Designing a nanobody against a bacterial DUF2442 domain-containing protein

The site on this bacterial DUF2442 domain-containing protein poses a problem of mixed chemistry. Its helices and loops set nonpolar leucine, isoleucine and valine among tyrosines, serines, asparagines and lysines. A binder has to cover the greasy side chains without stranding the polar groups that it takes away from water.

Target sequence: MKWIVEIINKEPYKITCKWNDNHINTVDLYSFILEKSKNVDNSYSQLINKDRFLQVKCDGSTLYWENGIKYQDIDGTLKPGPLDIAPELLYEMSIK

Starting nanobody sequence: EVQLVESGGGLVQAGGSLRLSCVASGITIDDHALAWYRQPPGNERDWVATIVGKDAFYADSVKGRFTVSRDNAKNTLYLQMNSLEPEDTATYYCWDYDERIWGQGTLVTVSS

Computed backbone of the complex, before any changes:
Amino acid sequence: MKWIVEIINKEPYKITCKWNDNHINTVDLYSFILEKSKNVDNSYSQLINKDRFLQVKCDGSTLYWENGIKYQDIDGTLKPGPLDIAPELLYEMSIK
Amino acid sequence: EVQLVESGGGLVQAGGSLRLSCVASGITIDDHALAWYRQPPGNERDWVATIVGKDAFYADSVKGRFTVSRDNAKNTLYLQMNSLEPEDTATYYCWDYDERIWGQGTLVTVSS
Repeated sequence: MKWIVEIINKEPYKITCKWNDNHINTVDLYSFILEKSKNVDNSYSQLINKDRFLQVKCDGSTLYWENGIKYQDIDGTLKPGPLDIAPELLYEMSIK
Repeated sequence: EVQLVESGGGLVQAGGSLRLSCVASGITIDDHALAWYRQPPGNERDWVATIVGKDAFYADSVKGRFTVSRDNAKNTLYLQMNSLEPEDTATYYCWDYDERIWGQGTLVTVSS
């Protein structure tokens, strides 16, 4: 099982990650973001903005962006939440 | 006050060419990611092309025929459409990913 323990470097649209086995590599997210951006309502489309992309953080497990999604609470109120990417998907992108 | 305004649409014979313009006002688009979409009659809005910095990306159906570009000094996004086919008939819209706004659209009709 692979997970990201920390961000070493970031630039649009590449993030250099340290993994749980201490391996360091670069995840290129450009193609992923472009594909998602074909649907303007997809939450990942916000990441095509360079400044927004660079707000990425790591929680010791994966990459996420604060307030990147909205979800409906029980009372119908929209609440902000993190937009993240599954670590397995990030690992697949990093080895290509 | 922030708006995108498309122009350059019209009626053209198959095999012909058109250049669409999308002029931004109230914002500067210098480093924005921008796109063209089109909505064929009675259909959903489809992605056509995206420009990010100097990189341009195209839907398979328009590759080799359409070219997206920008002129930052004129605050304008362009779509050069060559070798037009009847299937290209649609209302064309520009989209600014950074501002998340649409233009009003410009109609392109390609006759056989």

Numbering runs sequentially along each chain and follows no antibody scheme. All structures and binding changes here come from a model's predictions, with nothing measured. Each variant is made from the current lead and compared with it, beginning with the starting nanobody. Substitutions are always in the binder.

1. Problem: What does Y97A, in CDR3, do to binding? Solution: It is predicted to be very harmful. Binder Y97 lies against target S37 and I48 and hydrogen-bonds to the S37 backbone. With alanine, the model finds no reliable placement for the nanobody. A methyl group probably cannot fill the space left by the ring.

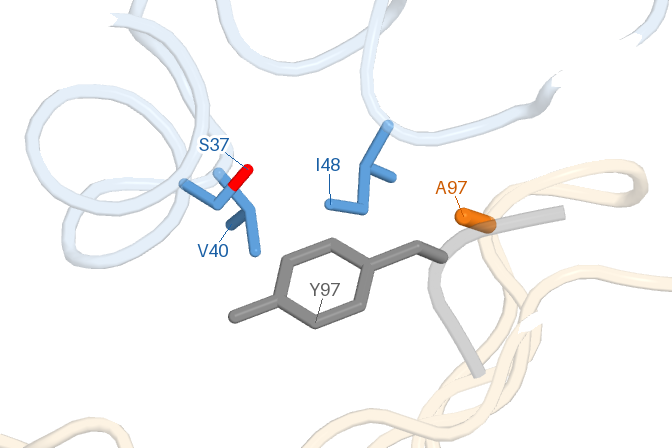
Y97A near target S37, V40 and I48, with the old side chain in gray, the new one in orange and target residues in blue. Here and below, any dashes link polar atoms that lie close in one sampled model; the description keeps to bonds found in a majority of the models.

2. Problem: How does D55S/W95Y/R100S fare, spanning CDR2, the framework and CDR3? Solution: The variant is far less likely to bind, by the model. In the current lead, D55 hydrogen-bonds to target Y30, W95 rests on target V40, and R100 hydrogen-bonds to the V40 backbone. The new complex is too uncertain to interpret, and no single substitution can be blamed.

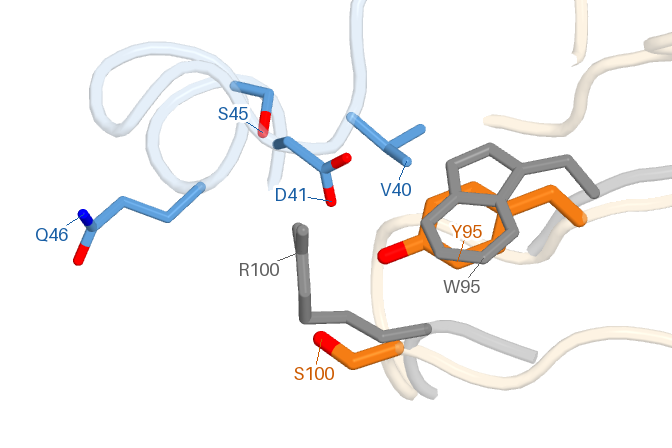
R100S and W95Y beside target V40, D41, S45 and Q46.

3. Problem: What follows from Y97L in CDR3? Solution: It is predicted to be deleterious. Leucine is nonpolar, but it lacks the flat ring that meets target S37 and I48 and the hydroxyl available for hydrogen bonding. Its own contacts cannot be assigned with confidence. Hydrophobic character alone seems insufficient here.

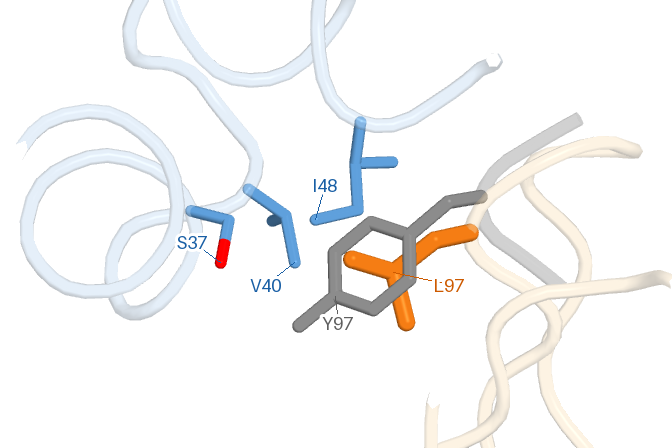
Y97L with target S37, V40 and I48.

4. Problem: What is the effect of F57I/Y97F/R100V, in CDR2 and CDR3? Solution: It is predicted to be strongly beneficial, and the variant becomes the current lead. Binder F57 touches target Y30 and L34, whereas I57 keeps only L34. F97 still lies against target S37 and I48 but has no hydroxyl to bond with. V100 gives up arginine's hydrogen bond to target V40 and makes no lasting contact. Elsewhere, binder D55 settles against target Y30, and binder Y37 loses its hydrogen bond to the target K38 backbone. These contacts do not readily explain the gain.

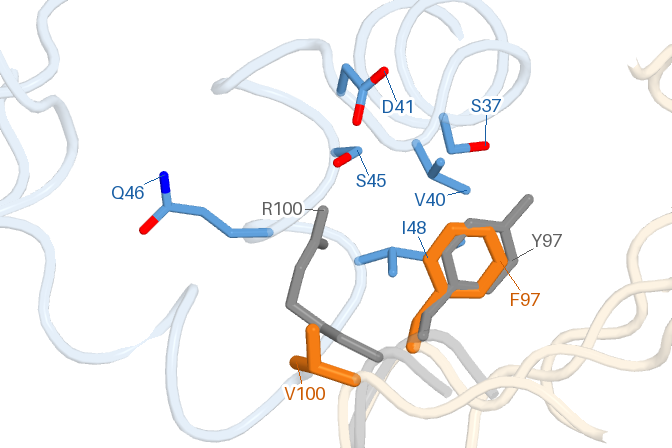
Y97F and R100V among target S37, V40, D41, S45, Q46 and I48.

5. Problem: How does the current lead respond to A33L in CDR1? Solution: By the model, it becomes much less likely to bind. Binder A33 sits against target I48, and the leucine variant has no dependable bound structure. Alanine may already fill the available room.

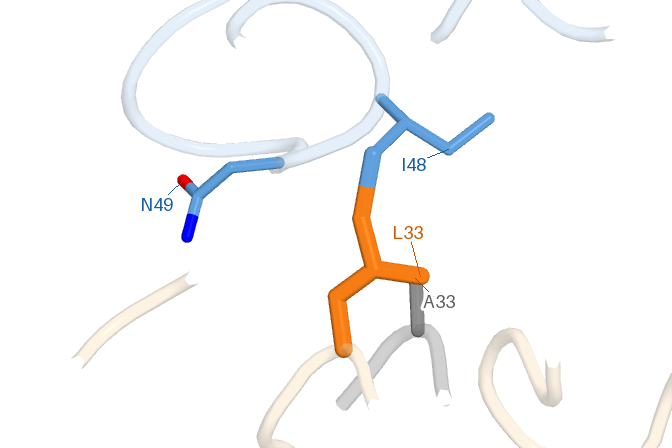
A33L next to target I48 and N49.

6. Problem: What happens when F97Y returns tyrosine to CDR3? Solution: The substitution is predicted to be neutral, and the current lead keeps F97. Either ring contacts target S37 and I48. Tyrosine restores the hydrogen bond to the S37 backbone, and binder Y37 regains its bond to target K38. These bonds may only repay the cost of shedding water. The result also suggests that the gain in variant 4 comes from F57I, R100V or both.

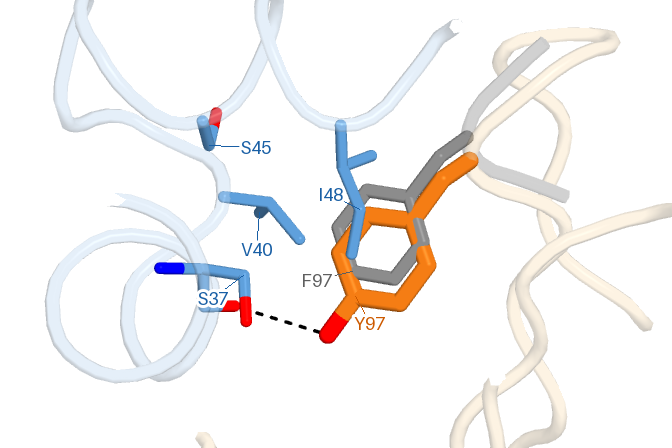
F97Y with target S37, V40, S45 and I48.

7. Problem: What does V52W do in CDR2? Solution: It is predicted to be highly deleterious. Binder V52 touches target I48. Tryptophan keeps that contact, spreads over target Y13, Y30, I33 and L34, and hydrogen-bonds to Y13. The added contacts do not account for the loss, although so large a ring might strain the surrounding fit.

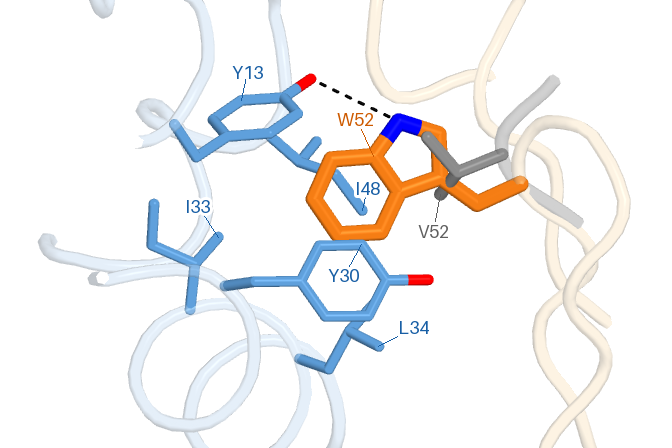
V52W among target Y13, Y30, I33, L34 and I48.

8. Problem: How does D55I, in CDR2, compare with the current lead? Solution: The model makes it far less likely to bind. Binder D55 leans on target Y30 and hydrogen-bonds to it, while the variant cannot be placed with any certainty. Trading a short carboxylate for a branched hydrocarbon may be costly at a position suited to charge.

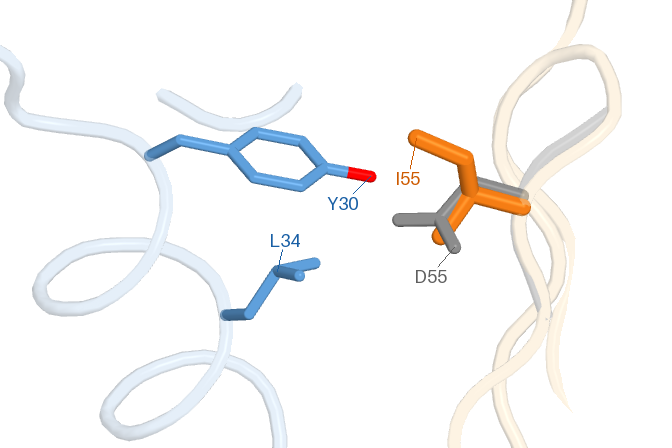
D55I beside target Y30 and L34.

9. Problem: What comes of D98G in CDR3? Solution: It is predicted to be harmful. Binder D98 hydrogen-bonds to target N49, which glycine only grazes, and binder D55 no longer nestles against target Y30. Losing the polar partner for N49 is a plausible cause, and glycine may also loosen the loop.

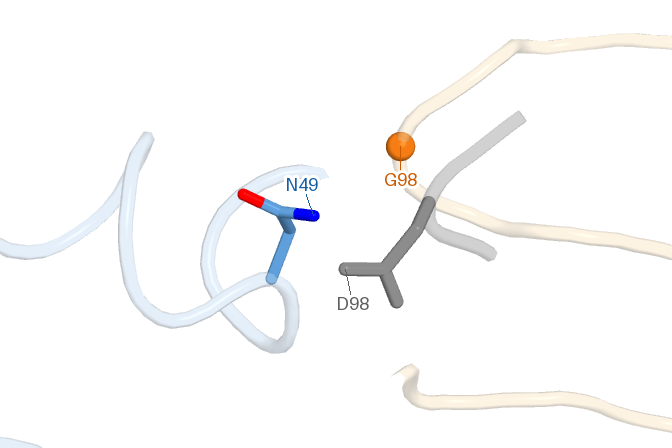
D98G opposite target N49.

10. Problem: What is the outcome of F97G in CDR3? Solution: The substitution is predicted to be strongly deleterious. Phenylalanine covers target S37 and I48, but glycine retains only a faint contact with I48. As with alanine, removing the ring probably leaves a gap in the interface.

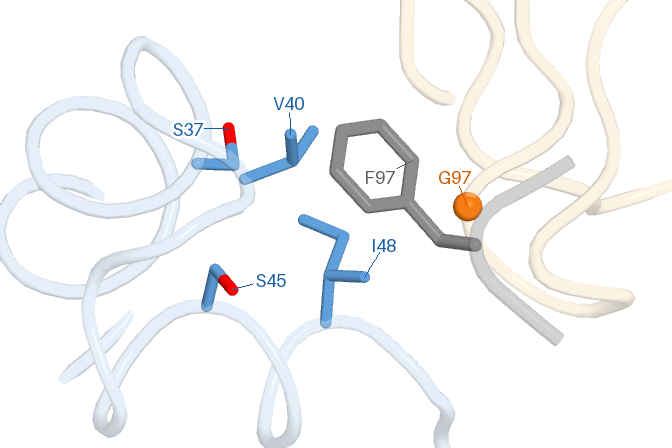
F97G near target S37, V40, S45 and I48.

11. Problem: How does V52P/D55T/I57L fare, all within CDR2? Solution: Binding is much less likely, by the model. In the current lead, these positions meet target I48, Y30 and L34, respectively. No trustworthy arrangement emerges for the variant. Proline could distort the loop, but its effect cannot be separated from the others.

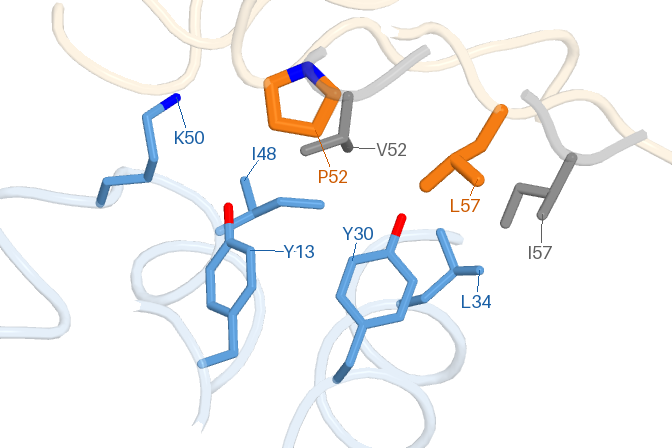
V52P and I57L with target Y13, Y30, L34, I48 and K50.

12. Problem: What does D55Y bring to CDR2? Solution: It is predicted to be very harmful. Aspartate fits against target Y30 with a hydrogen bond. Tyrosine can also form hydrogen bonds, yet the model cannot settle on how this variant sits. A polar tip on a large neutral ring appears to be no substitute for a compact acid.

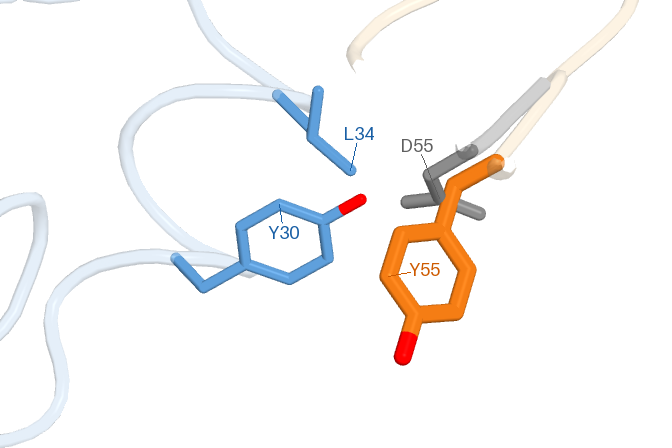
D55Y next to target Y30 and L34.

13. Problem: What is the effect of D98N in CDR3? Solution: It is predicted to be helpful, and the variant becomes the current lead. N98 keeps aspartate's hydrogen bond to target N49 and adds close contact with that residue, while binder Y37 loses its contact with target V40. A neutral amide can both donate and accept hydrogen bonds and is cheaper to bury than a carboxylate, which may explain the gain.

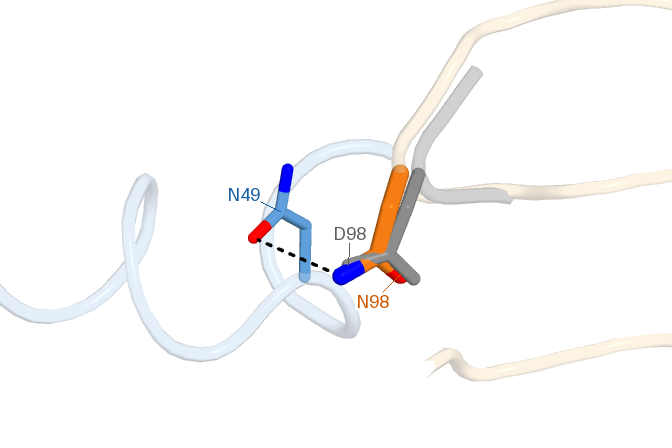
D98N opposite target N49.

14. Problem: What follows from the framework substitution W95V? Solution: It is predicted to be highly deleterious. Binder W95 rests on target V40, whereas valine makes no consistent contact. Packing is also lost between binder D55 and target Y30, and between binder F97 and target S37. The broad indole may both cover V40 and help seat the whole nanobody.

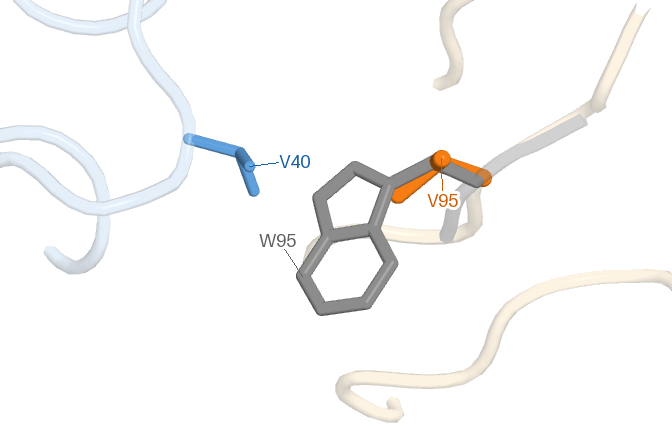
W95V beside target V40.

15. Problem: How does A33F/D55V/F97Y fare, with a substitution in each CDR? Solution: This variant is far less likely to bind, by the model. Binder A33 and F97 share target I48, F97 also meets target S37, and D55 bonds to target Y30. The new contacts are unresolved. Since F97Y alone is neutral in variant 6, suspicion falls on the other substitutions.

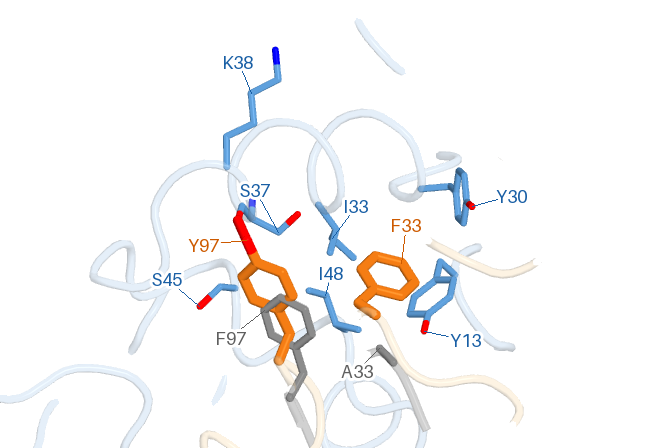
F97Y and A33F among target Y13, Y30, I33, S37, K38, S45 and I48.

16. Problem: What does T50R/F97V/N98Q do across CDR2 and CDR3? Solution: The combination is predicted to be very harmful. Binder T50 only brushes target L34, S37 and I48, while F97 lies against S37 and I48 and N98 bonds to target N49. The variant's position on the target is uncertain. Crowding by arginine, loss of the ring and a longer amide could each contribute.

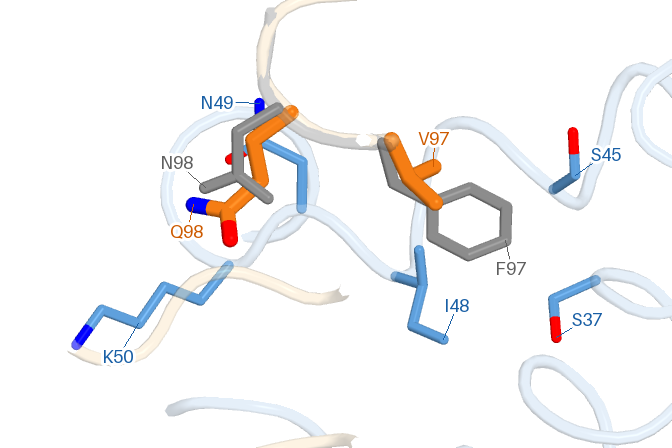
F97V and N98Q, with the variant laid onto the earlier design's pose, near target S37, S45, I48, N49 and K50.

17. Problem: What comes of D55T/F97Y/N98H, in CDR2 and CDR3? Solution: It is predicted to be strongly deleterious. T55 loses the hydrogen bond to target Y30 and scarcely reaches it, and H98 touches target N49 without asparagine's hydrogen bond. Y97 keeps the ring contacts and bonds to the target S37 backbone, while binder Y37 gains a bond to target K38 and contact with V40. These additions apparently cannot offset the changes at 55 and 98, whose separate costs are unknown.

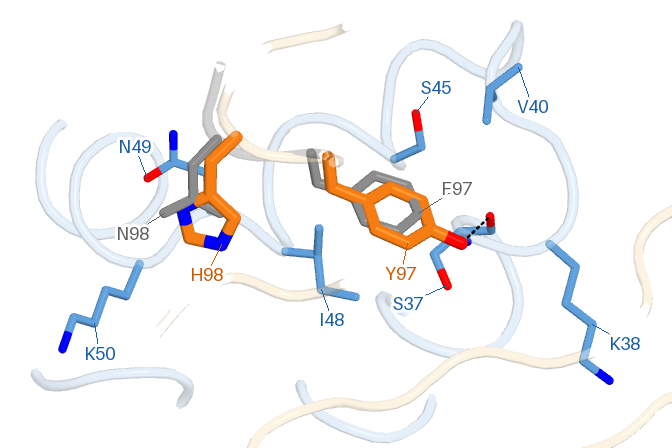
F97Y and N98H with target S37, K38, V40, S45, I48, N49 and K50.

18. Problem: How does V52I/I57L/F97L, in CDR2 and CDR3, compare? Solution: The model finds it much less likely to bind. In the current lead, V52 meets target Y13 and I48, I57 meets target L34, and F97 meets target S37 and I48. All stay nonpolar, yet no convincing complex results, so shape probably matters. F97L is a suspect given variant 3, but it is not isolated here.

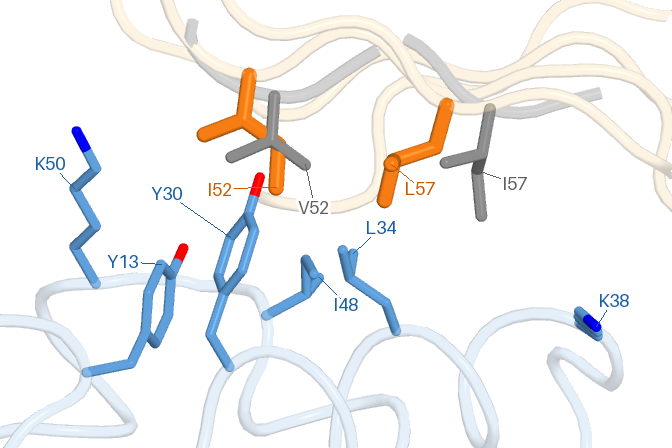
V52I and I57L near target Y13, Y30, L34, K38, I48 and K50.

19. Problem: What is the effect of I57E in CDR2? Solution: It is predicted to be harmless but no better, so the current lead keeps I57. Glutamate contacts target L34 as isoleucine does, perhaps through its methylene groups. Binder Y37 gains contact with target V40, and binder T50 with L34. Binder D55 loses both its packing and its hydrogen bond with target Y30, so that bond alone may not explain the sensitivity of position 55.

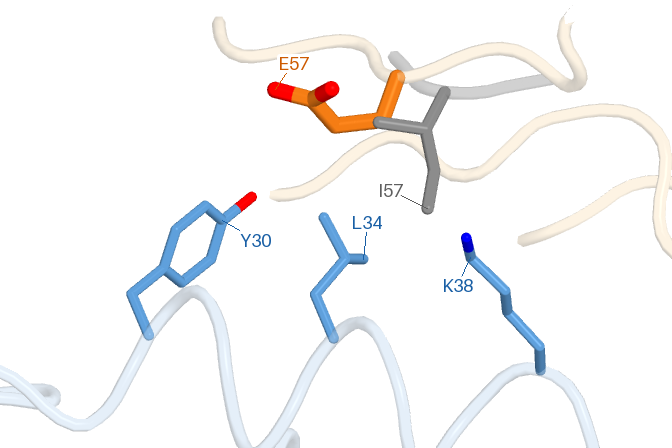
I57E beside target Y30, L34 and K38.

The best design is variant 13, which carries F57I/Y97F/D98N/R100V. By the model, it is far more likely to bind than the starting nanobody, and its interface is predicted with moderate confidence.

Final sequence: EVQLVESGGGLVQAGGSLRLSCVASGITIDDHALAWYRQPPGNERDWVATIVGKDAIYADSVKGRFTVSRDNAKNTLYLQMNSLEPEDTATYYCWDFNEVIWGQGTLVTVSS

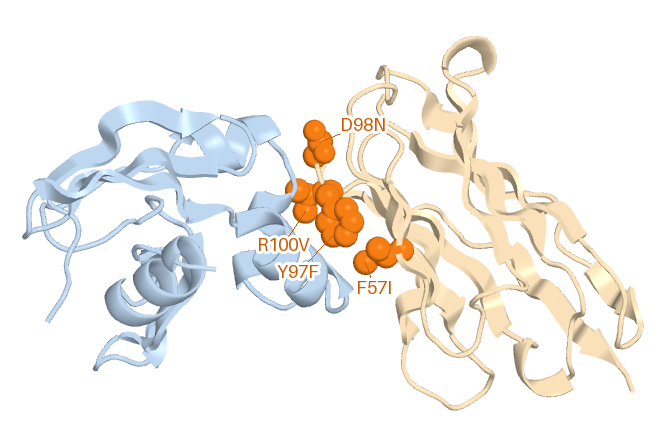
The whole final complex, with the target in pale blue, the binder in pale orange and the side chains that differ from the start as orange spheres.

The predictions favor a binder that lays aromatic rings over this target's nonpolar patches. Binder position 97 does about equally well with phenylalanine or tyrosine against target S37 and I48, and position 95 favors tryptophan over target V40. Around target I48, the preference is for compact side chains, alanine at binder 33 and valine at 52. The favored polar residues are aspartate at binder 55, near target Y30, and asparagine at 98, paired with target N49.

Binder position 57 accepts isoleucine or glutamate against target L34, and position 100 appears to need no target contact. The final model also shows a salt bridge from binder D31 to target K50, and framework residues Y37, W47 and W102 meeting target S37, K38 and V40, respectively, although no variant tests these binder positions.

The predictions argue against removing the rings at 95 or 97, adding bulk at 33 or 52, replacing D55, and giving up the hydrogen bond at 98. Extra contacts alone do not make a better predicted binder at this site.